The target is 6,7-dimethyl-8-ribityllumazine synthase from Bacteria candidate phyla.

Target sequence: MTQIPNKSKVSTFDASGWKIGIVVAQFNSNITKQLLKNVLQRAKDYKINRSDIEVIHVAGSVEIPLLLQTMAKKGTYDALVALGCVVKGETAHFDYVCKYATEGILRVQLDHCMPIAFGVLMCDNFDQAESRTHLSGEHLDAVLHQAKATKSLK

Starting binder: GILAKYTKDELLDIVYDEFLDDGEDAGYMLISNERLLELIDEFAEYGDDEFDSIEDFAEAVIDEYVAEQ

Structure prediction before any mutation:
Amino acid sequence: MTQIPNKSKVSTFDASGWKIGIVVAQFNSNITKQLLKNVLQRAKDYKINRSDIEVIHVAGSVEIPLLLQTMAKKGTYDALVALGCVVKGETAHFDYVCKYATEGILRVQLDHCMPIAFGVLMCDNFDQAESRTHLSGEHLDAVLHQAKATKSLK
Amino acid sequence: GILAKYTKDELLDIVYDEFLDDGEDAGYMLISNERLLELIDEFAEYGDDEFDSIEDFAEAVIDEYVAEQ
């Protein structure tokens, strides 16, 4: 029998009625579309209705934090998801783009007490990015469980 | 008709998945669930028997949505 990765597996729960906001960057769209599809598919395992998931497409990863802040200020979402892909060598400012997105998303999460999945891939090349597209489902697992824990503490 | 097999939430999911397959170079876009659901209702009301497949239905909804943008 082949192995089953027991330690990394996260069980689902019934999140029906939960509202999810997703901001997805269009830069490297072949990768980010796959990240998005994986999140939408995984959300079904939590019984989240597709009509309760709002998706906003932005140009690149630096555009993600402001949209997340706008969604957080609405106060209608149980969790948010940031999806993007930055590959070294595609931009003269790889480190800057990654820092801007990372720090911006963290700031929104903490300032608004809004659980946000950090699904921005930061890769050395496209092969690496393609091999990591499945991670967005795991990022959704993490944020939904974080949101559940946060709700239980309020 | 073909649409009777699906809930409205399932129709939204199908339409959106087809949109993602086609919209690679669309640029910056806000995709409104509310407007897509309205169009789904309109096309279901007028043309439940006019569509040969769920893909034809989804294409019609997407074409109208894009035209409105």

All structures and verdicts on binding here come from computed predictions of the interface, not from measurement.

## Candidate 1

Q: How does the starting binder respond to changing leucine 20 to isoleucine and methionine 29 to glycine?

A: It ranks better, and both substitutions carry forward. In the first helix, Ile20 still packs against target Leu36 and Lys37, though a backbone hydrogen bond to Lys33 disappears. In the binder's loop, Gly29 keeps its backbone bond to target His57, which needs no side chain. Binder Tyr28 gains contact with target Gln26, a possible source of the improvement.

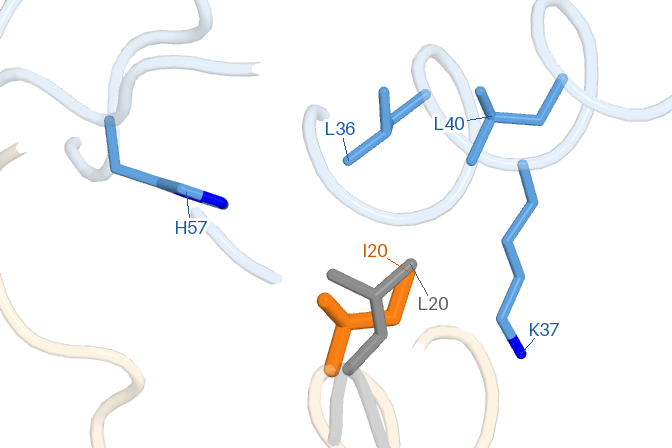
Leucine 20 to isoleucine near target Leu36 and Lys37, with the old side chain gray, the new orange and target residues blue. In every panel, a dashed line is a polar contact in that particular model; a bond that most other predictions lack is treated as absent in the text.

## Candidate 2

Q: What follows from aspartate 9 to glutamate, tyrosine 28 to glutamine and asparagine 33 to leucine?

A: The candidate ranks far worse, with no reliable docking. Binder Asp9, in the first helix, hydrogen-bonded to target Arg50 and Ser51, while Asn33, in the second, bonded to those and Ile53. Glutamate may overreach, and leucine's side chain cannot hydrogen-bond. Loop residue Tyr28's packing is also at stake.

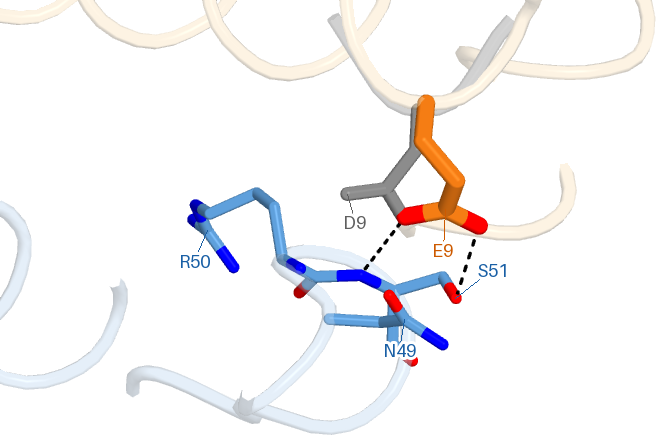
Aspartate 9 to glutamate beside target Asn49, Arg50 and Ser51.

## Candidate 3

Q: What about aspartate 25 to glutamate, isoleucine 31 to glutamate and leucine 37 to phenylalanine?

A: Binding is far less likely, by the model, which cannot place the binder confidently. The binder's helical Asp25 and Leu37 made little or no contact, but loop residue Ile31 packed against target His57. A charge may suit that spot poorly.

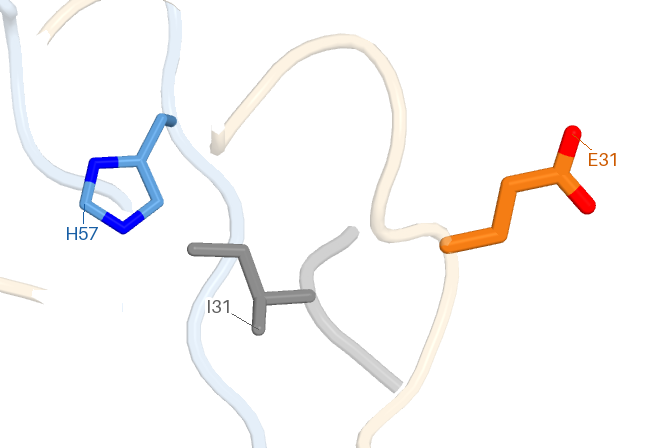
Isoleucine 31 to glutamate near target His57, overlaid on the earlier pose.

## Candidate 4

Q: Do aspartate 13 to glycine, aspartate 25 to glutamate and leucine 30 to alanine make a difference?

A: The ranking hardly moves, and none is kept. Gly13, in the first helix, gives up a salt bridge to target Lys44, and Ala30, in the loop, loses most contact with target Glu54. Both contacts seem dispensable here. Glu25 makes no steady contact, suggesting that candidate 3 suffered from its other substitutions.

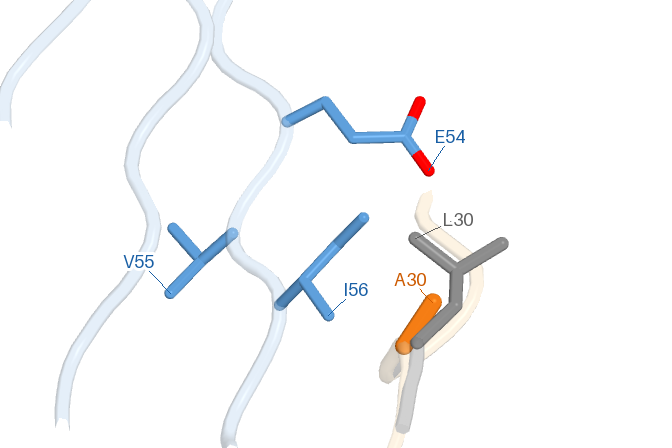
Leucine 30 to alanine beside target Glu54, Val55 and Ile56.

## Candidate 5

Q: How do lysine 5 to glutamate, glycine 27 to isoleucine and isoleucine 31 to valine fare?

A: Together they are expected to help, giving a new best design so far. Val31 trades packing on target His57 for a backbone bond with Val55, perhaps because the smaller side chain lets the loop settle against that strand. Ile27 retains a backbone bond to target Gln26, Glu5 has no steady partner, and binder Ile20 gains packing on target Lys33.

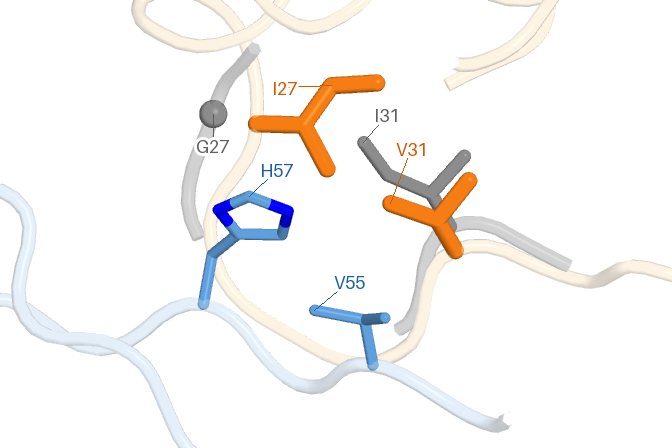
Isoleucine 31 to valine and glycine 27 to isoleucine, with target Val55 and His57.

## Candidate 6

Q: What happens with aspartate 13 to asparagine and isoleucine 20 to glutamine?

A: The pair is expected to hurt badly. Neutral Asn13 loses the salt bridge to target Lys44, and Gln20 stops packing on target Lys33. Candidate 4 tolerated losing that bridge, so the likelier cause is polar glutamine against target Leu36 and the hydrocarbon stems of the neighboring lysines.

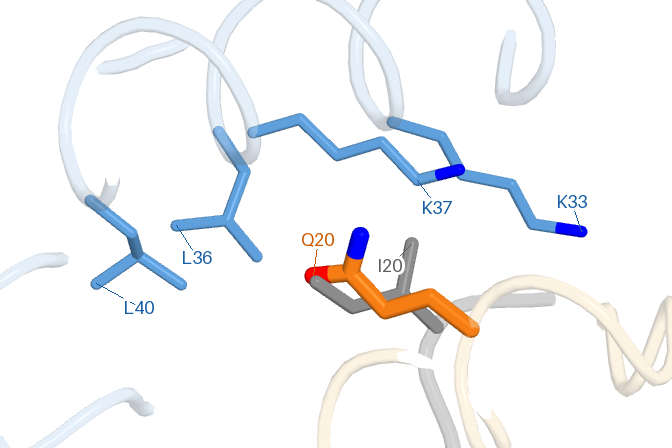
Isoleucine 20 to glutamine among target Lys33, Leu36, Lys37 and Leu40.

## Candidate 7

Q: Where do glutamate 24 to serine and tyrosine 28 to glutamine leave the design?

A: It ranks better and becomes the best design so far. Glu24, in the first helix, only grazed the target, whereas Ser24 makes a backbone bond to target Gln26. Gln28 swaps packing on target Gln26 and Val58 for a hydrogen bond to Gln26, still touching Ala59. Polar pairing appears to suit this spot, which points to positions 9 or 33 as candidate 2's problem.

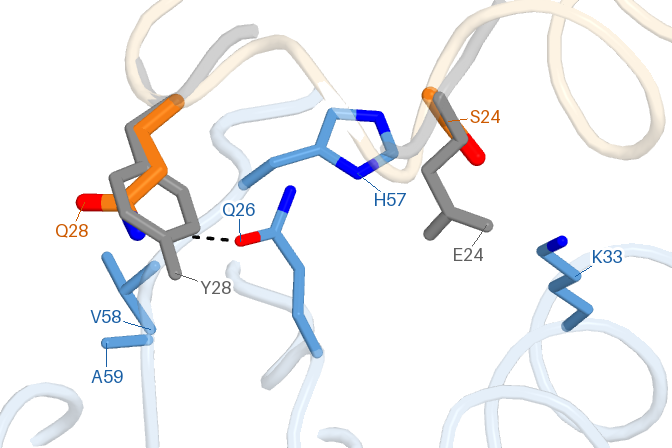
Tyrosine 28 to glutamine and glutamate 24 to serine around target Gln26 and Ala59.

## Candidate 8

Q: What comes of isoleucine 20 to leucine, glutamine 28 to tyrosine and leucine 30 to tyrosine?

A: This combination ranks far worse. Leu20 exchanges packing on target Lys33 for a backbone bond, and Tyr28 replaces the hydrogen bond to target Gln26 with packing. Tyr30 touches target Glu54 as well as Ile56, so broader contact need not mean a better fit.

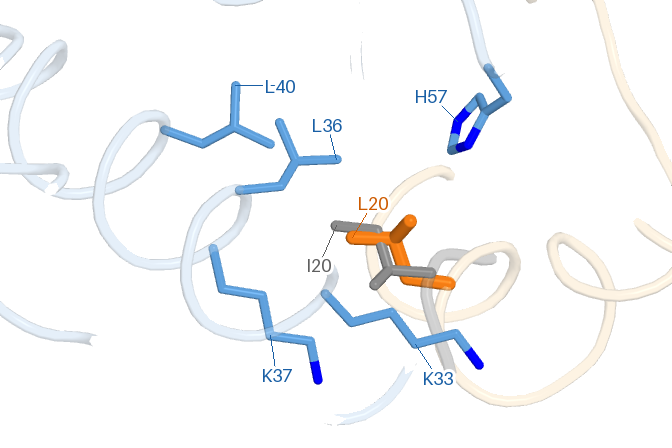
Isoleucine 20 to leucine near target Lys33, Leu36 and Lys37.

## Candidate 9

Q: And isoleucine 20 to leucine with serine 24 to isoleucine?

A: The model makes binding less likely. Leu20 again trades its packing on target Lys33 for a backbone bond. Ile24 leans on target His57 and drops the bond to Gln26, suggesting that a larger, greasy side chain shifts this end of the helix.

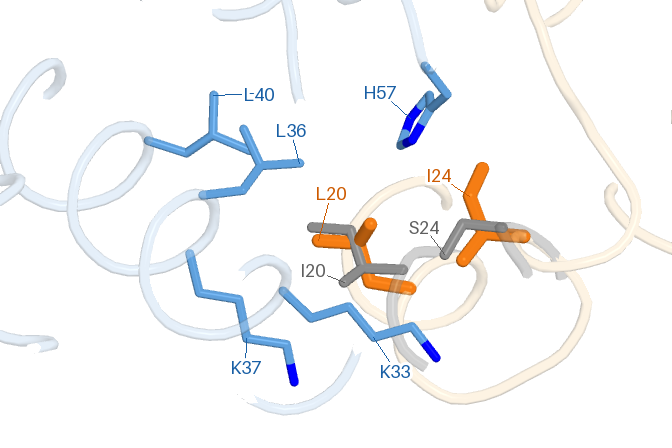
Isoleucine 20 to leucine and serine 24 to isoleucine, with target Lys33, Leu36 and His57.

## Candidate 10

Q: How does isoleucine 20 to leucine perform alongside valine 31 to glycine?

A: The ranking falls sharply. Leu20 loses target Lys33, and Gly31 loses the backbone bond to target Val55. Binder Gln28 and Leu30 also let go, although Asn33 gains a backbone bond to target Glu54. Flexible glycine may loosen a loop that branched valine holds extended.

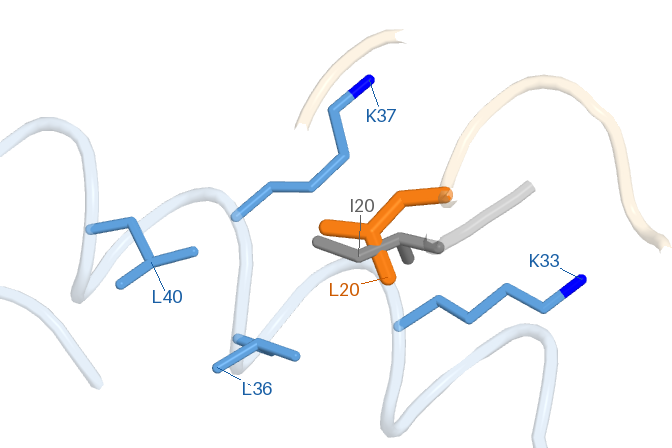
Isoleucine 20 to leucine facing target Leu36 and Lys37.

## Candidate 11

Q: What is the effect of tyrosine 16 to glutamate and phenylalanine 19 to serine?

A: They are expected to hurt greatly, and no dependable complex emerges. From the first helix, Tyr16 packed against target Leu36, Leu40, Arg50 and Val55 and hydrogen-bonded to His57. Glutamate would put a charge in that largely nonpolar patch. Binder Phe19 only brushed the target, though it may support the fold.

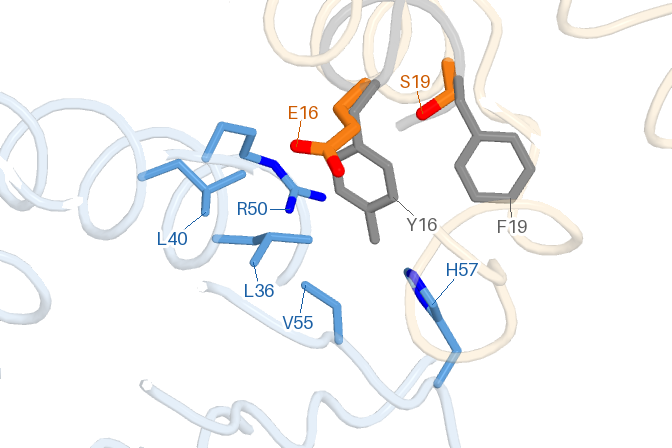
Tyrosine 16 to glutamate and phenylalanine 19 to serine, overlaid on the earlier pose near target Leu36, Leu40 and His57.

## Candidate 12

Q: How do leucine 12 to tyrosine and aspartate 13 to glutamate compare with the best design so far?

A: They rank far worse. Glu13 preserves the salt bridge to target Lys44, but Tyr12 keeps only Arg50 of leucine's two target partners, losing Ser51. Despite gains elsewhere, binder Asp9 loses its contacts with target Asn49 and Arg50. The added bulk may displace this part of the first helix.

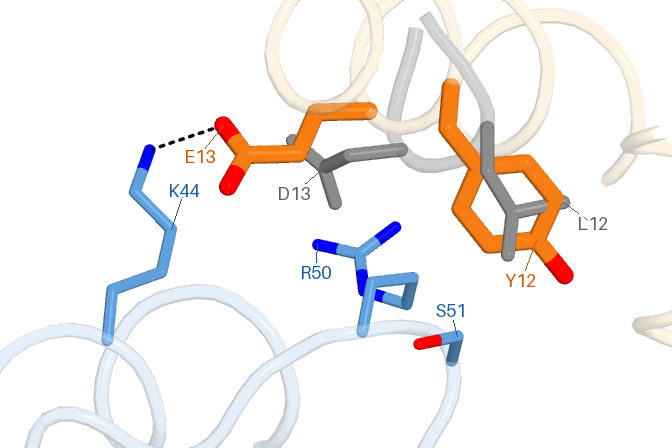
Aspartate 13 to glutamate and leucine 12 to tyrosine beside target Lys44, Arg50 and Ser51.

## Candidate 13

Q: What results from tyrosine 16 to threonine and isoleucine 20 to tyrosine?

A: By the model, the design is much less likely to bind. Short Thr16 reaches only target Arg50, with packing and a hydrogen bond. Tyr20 takes over target Leu36, Leu40 and His57 but abandons Lys33 and Lys37. A ring one helical turn away apparently cannot replace the original.

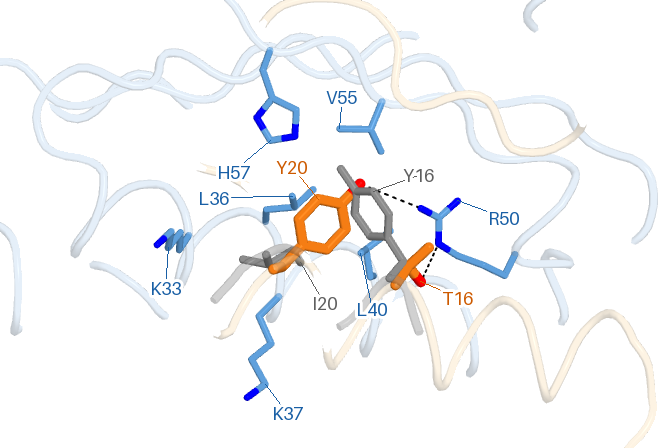
Isoleucine 20 to tyrosine and tyrosine 16 to threonine around target Leu36, Leu40, Arg50 and His57.

## Candidate 14

Q: What do serine 24 to leucine and glycine 29 to phenylalanine do?

A: The candidate ranks far worse, and its placement is uncertain. Binder Ser24 and Gly29 made backbone bonds to target Gln26 and His57, respectively, which larger side chains might disturb. Methionine kept the His57 bond in the starting design, so size alone at 29 is an incomplete explanation.

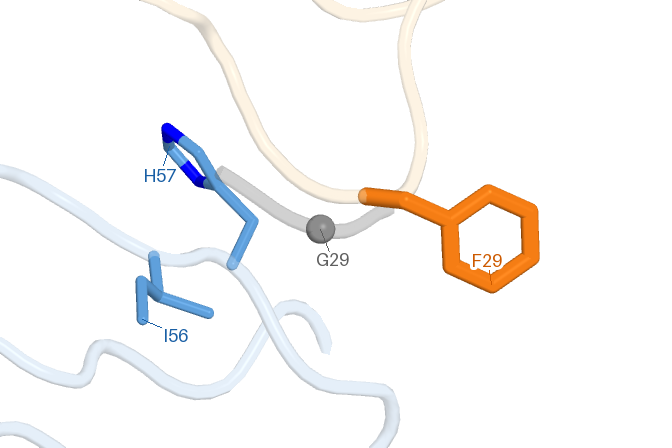
Glycine 29 to phenylalanine beside target Ile56 and His57.

## Candidate 15

Q: What about phenylalanine 19 to leucine, aspartate 25 to serine and isoleucine 27 to threonine?

A: A large setback is predicted. In the best design so far, Asp25 has acquired a hydrogen bond to target Ser29 and a salt bridge to Lys33, and short, neutral serine makes neither. Leu19 has no steady contact, while Thr27 keeps its bond to target Gln26. Binder Ile20 and Ser24 also lose contacts, suggesting that the helix end loosens.

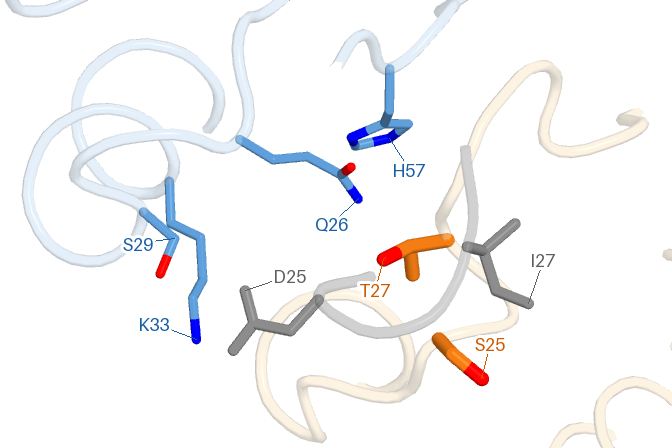
Isoleucine 27 to threonine and aspartate 25 to serine near target Gln26, Ser29 and Lys33.

## Candidate 16

Q: How does the binder take aspartate 9 to alanine, aspartate 17 to valine and phenylalanine 19 to tyrosine?

A: The set is expected to hurt. Ala9 cannot reproduce aspartate's hydrogen bonds to target Arg50 and Ser51, a plausible cause. Val17 and Tyr19, along the same helix, only skim the target. Binder Ser24, Gln28 and Leu30 lose contacts too, although Val31 gains packing on target Val55.

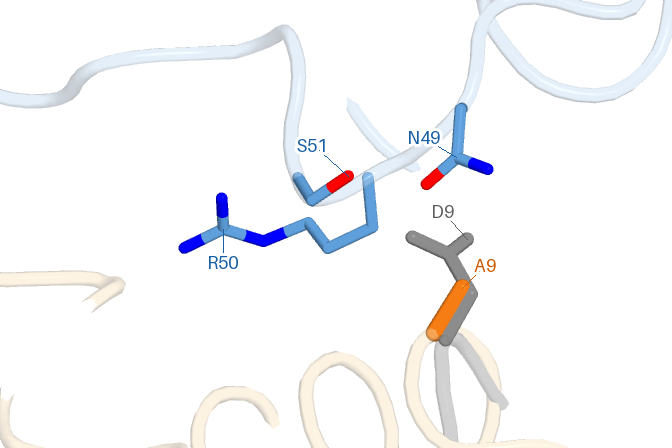
Aspartate 9 to alanine beside target Asn49, Arg50 and Ser51.

## Candidate 17

Q: What follows from leucine 12 to arginine and aspartate 21 to lysine?

A: Binding becomes far less likely in the model, which finds no convincing arrangement. In the first helix, Leu12 rested against target Arg50 and Ser51, and Asp21 formed a salt bridge with target Lys37. Both replacements would bring like charges together, so repulsion is a reasonable inference.

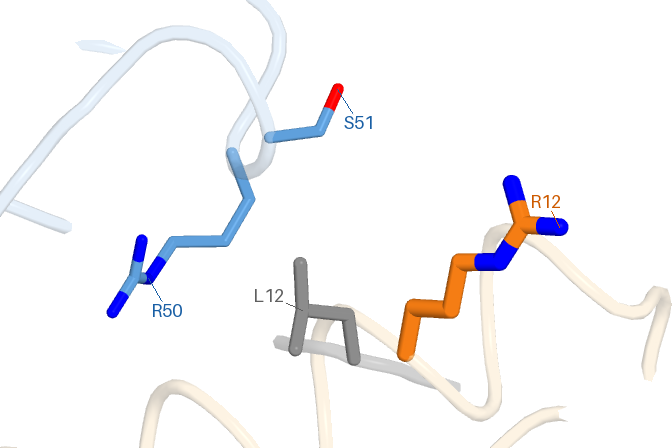
Leucine 12 to arginine near target Arg50 and Ser51, overlaid on the earlier pose.

## Candidate 18

Q: How do isoleucine 20 to lysine and aspartate 21 to glutamine rank?

A: Far worse, with no trustworthy binding position. Lys20 would put a positive charge where isoleucine packed against target Lys33, Leu36 and Lys37. Neutral Gln21 cannot keep the salt bridge to Lys37, and either change could be responsible.

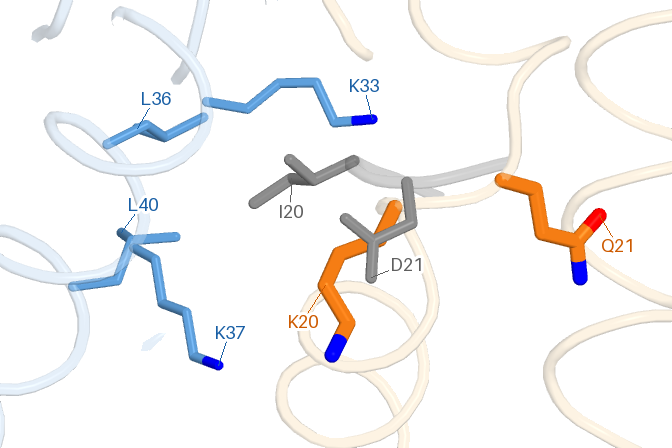
Isoleucine 20 to lysine and aspartate 21 to glutamine near target Lys33, Leu36 and Lys37.

## Candidate 19

Q: What happens with isoleucine 20 to phenylalanine and asparagine 33 to aspartate?

A: They are expected to hurt severely, leaving the docking unresolved. Phenylalanine may be too bulky for isoleucine's place against target Leu36. Binder Asp33 lacks the amide that lets asparagine donate hydrogen bonds, which may cost its links to the backbone of target Ser51 and Ile53.

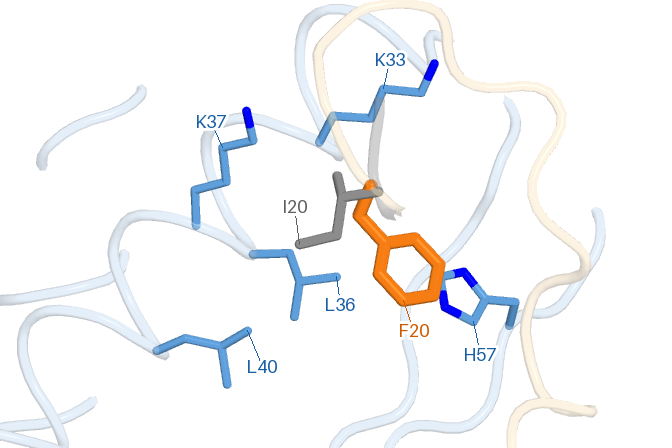
Isoleucine 20 to phenylalanine near target Lys33, Leu36 and Lys37, overlaid on the earlier pose.

## What the predictions favor

The best design overall is candidate 7, which also carries the substitutions of candidates 1 and 5. It ranks far better than the start, and its interface is predicted with confidence.

Final binder: GILAEYTKDELLDIVYDEFIDDGSDAIQGLVSNERLLELIDEFAEYGDDEFDSIEDFAEAVIDEYVAEQ

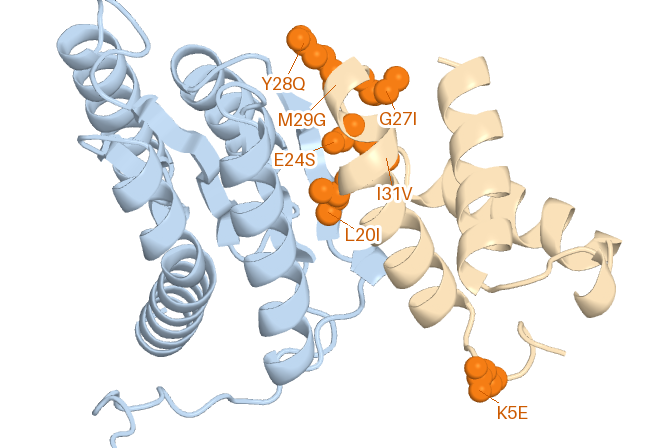
The final complex, with the target pale blue, the binder pale orange and side chains that differ from the start as orange spheres.

Because substitutions came in groups, individual preferences remain inferences. On the binder's first helix, the predictions favor aromatic Tyr16 and compact, nonpolar Ile20 against the patch around target Leu36. Acidic Asp21 and Asp25 complement target Lys37 and Lys33, while Asp13's bridge to Lys44 seems less important. Around target Arg50 and Ser51, they favor Leu12 for packing and short, polar Asp9 and Asn33 for hydrogen bonds.

The binder's loop does best with Gly29 and Val31 pairing backbones with target His57 and Val55, and with Ile27, polar Gln28 and nearby small Ser24 bonding to target Gln26. The predictions argue against positive charges facing the target's lysines and arginine, losing the ring at binder position 16, added bulk at 12, 20 or 29, large nonpolar residues at 24, and glycine or a charge at 31.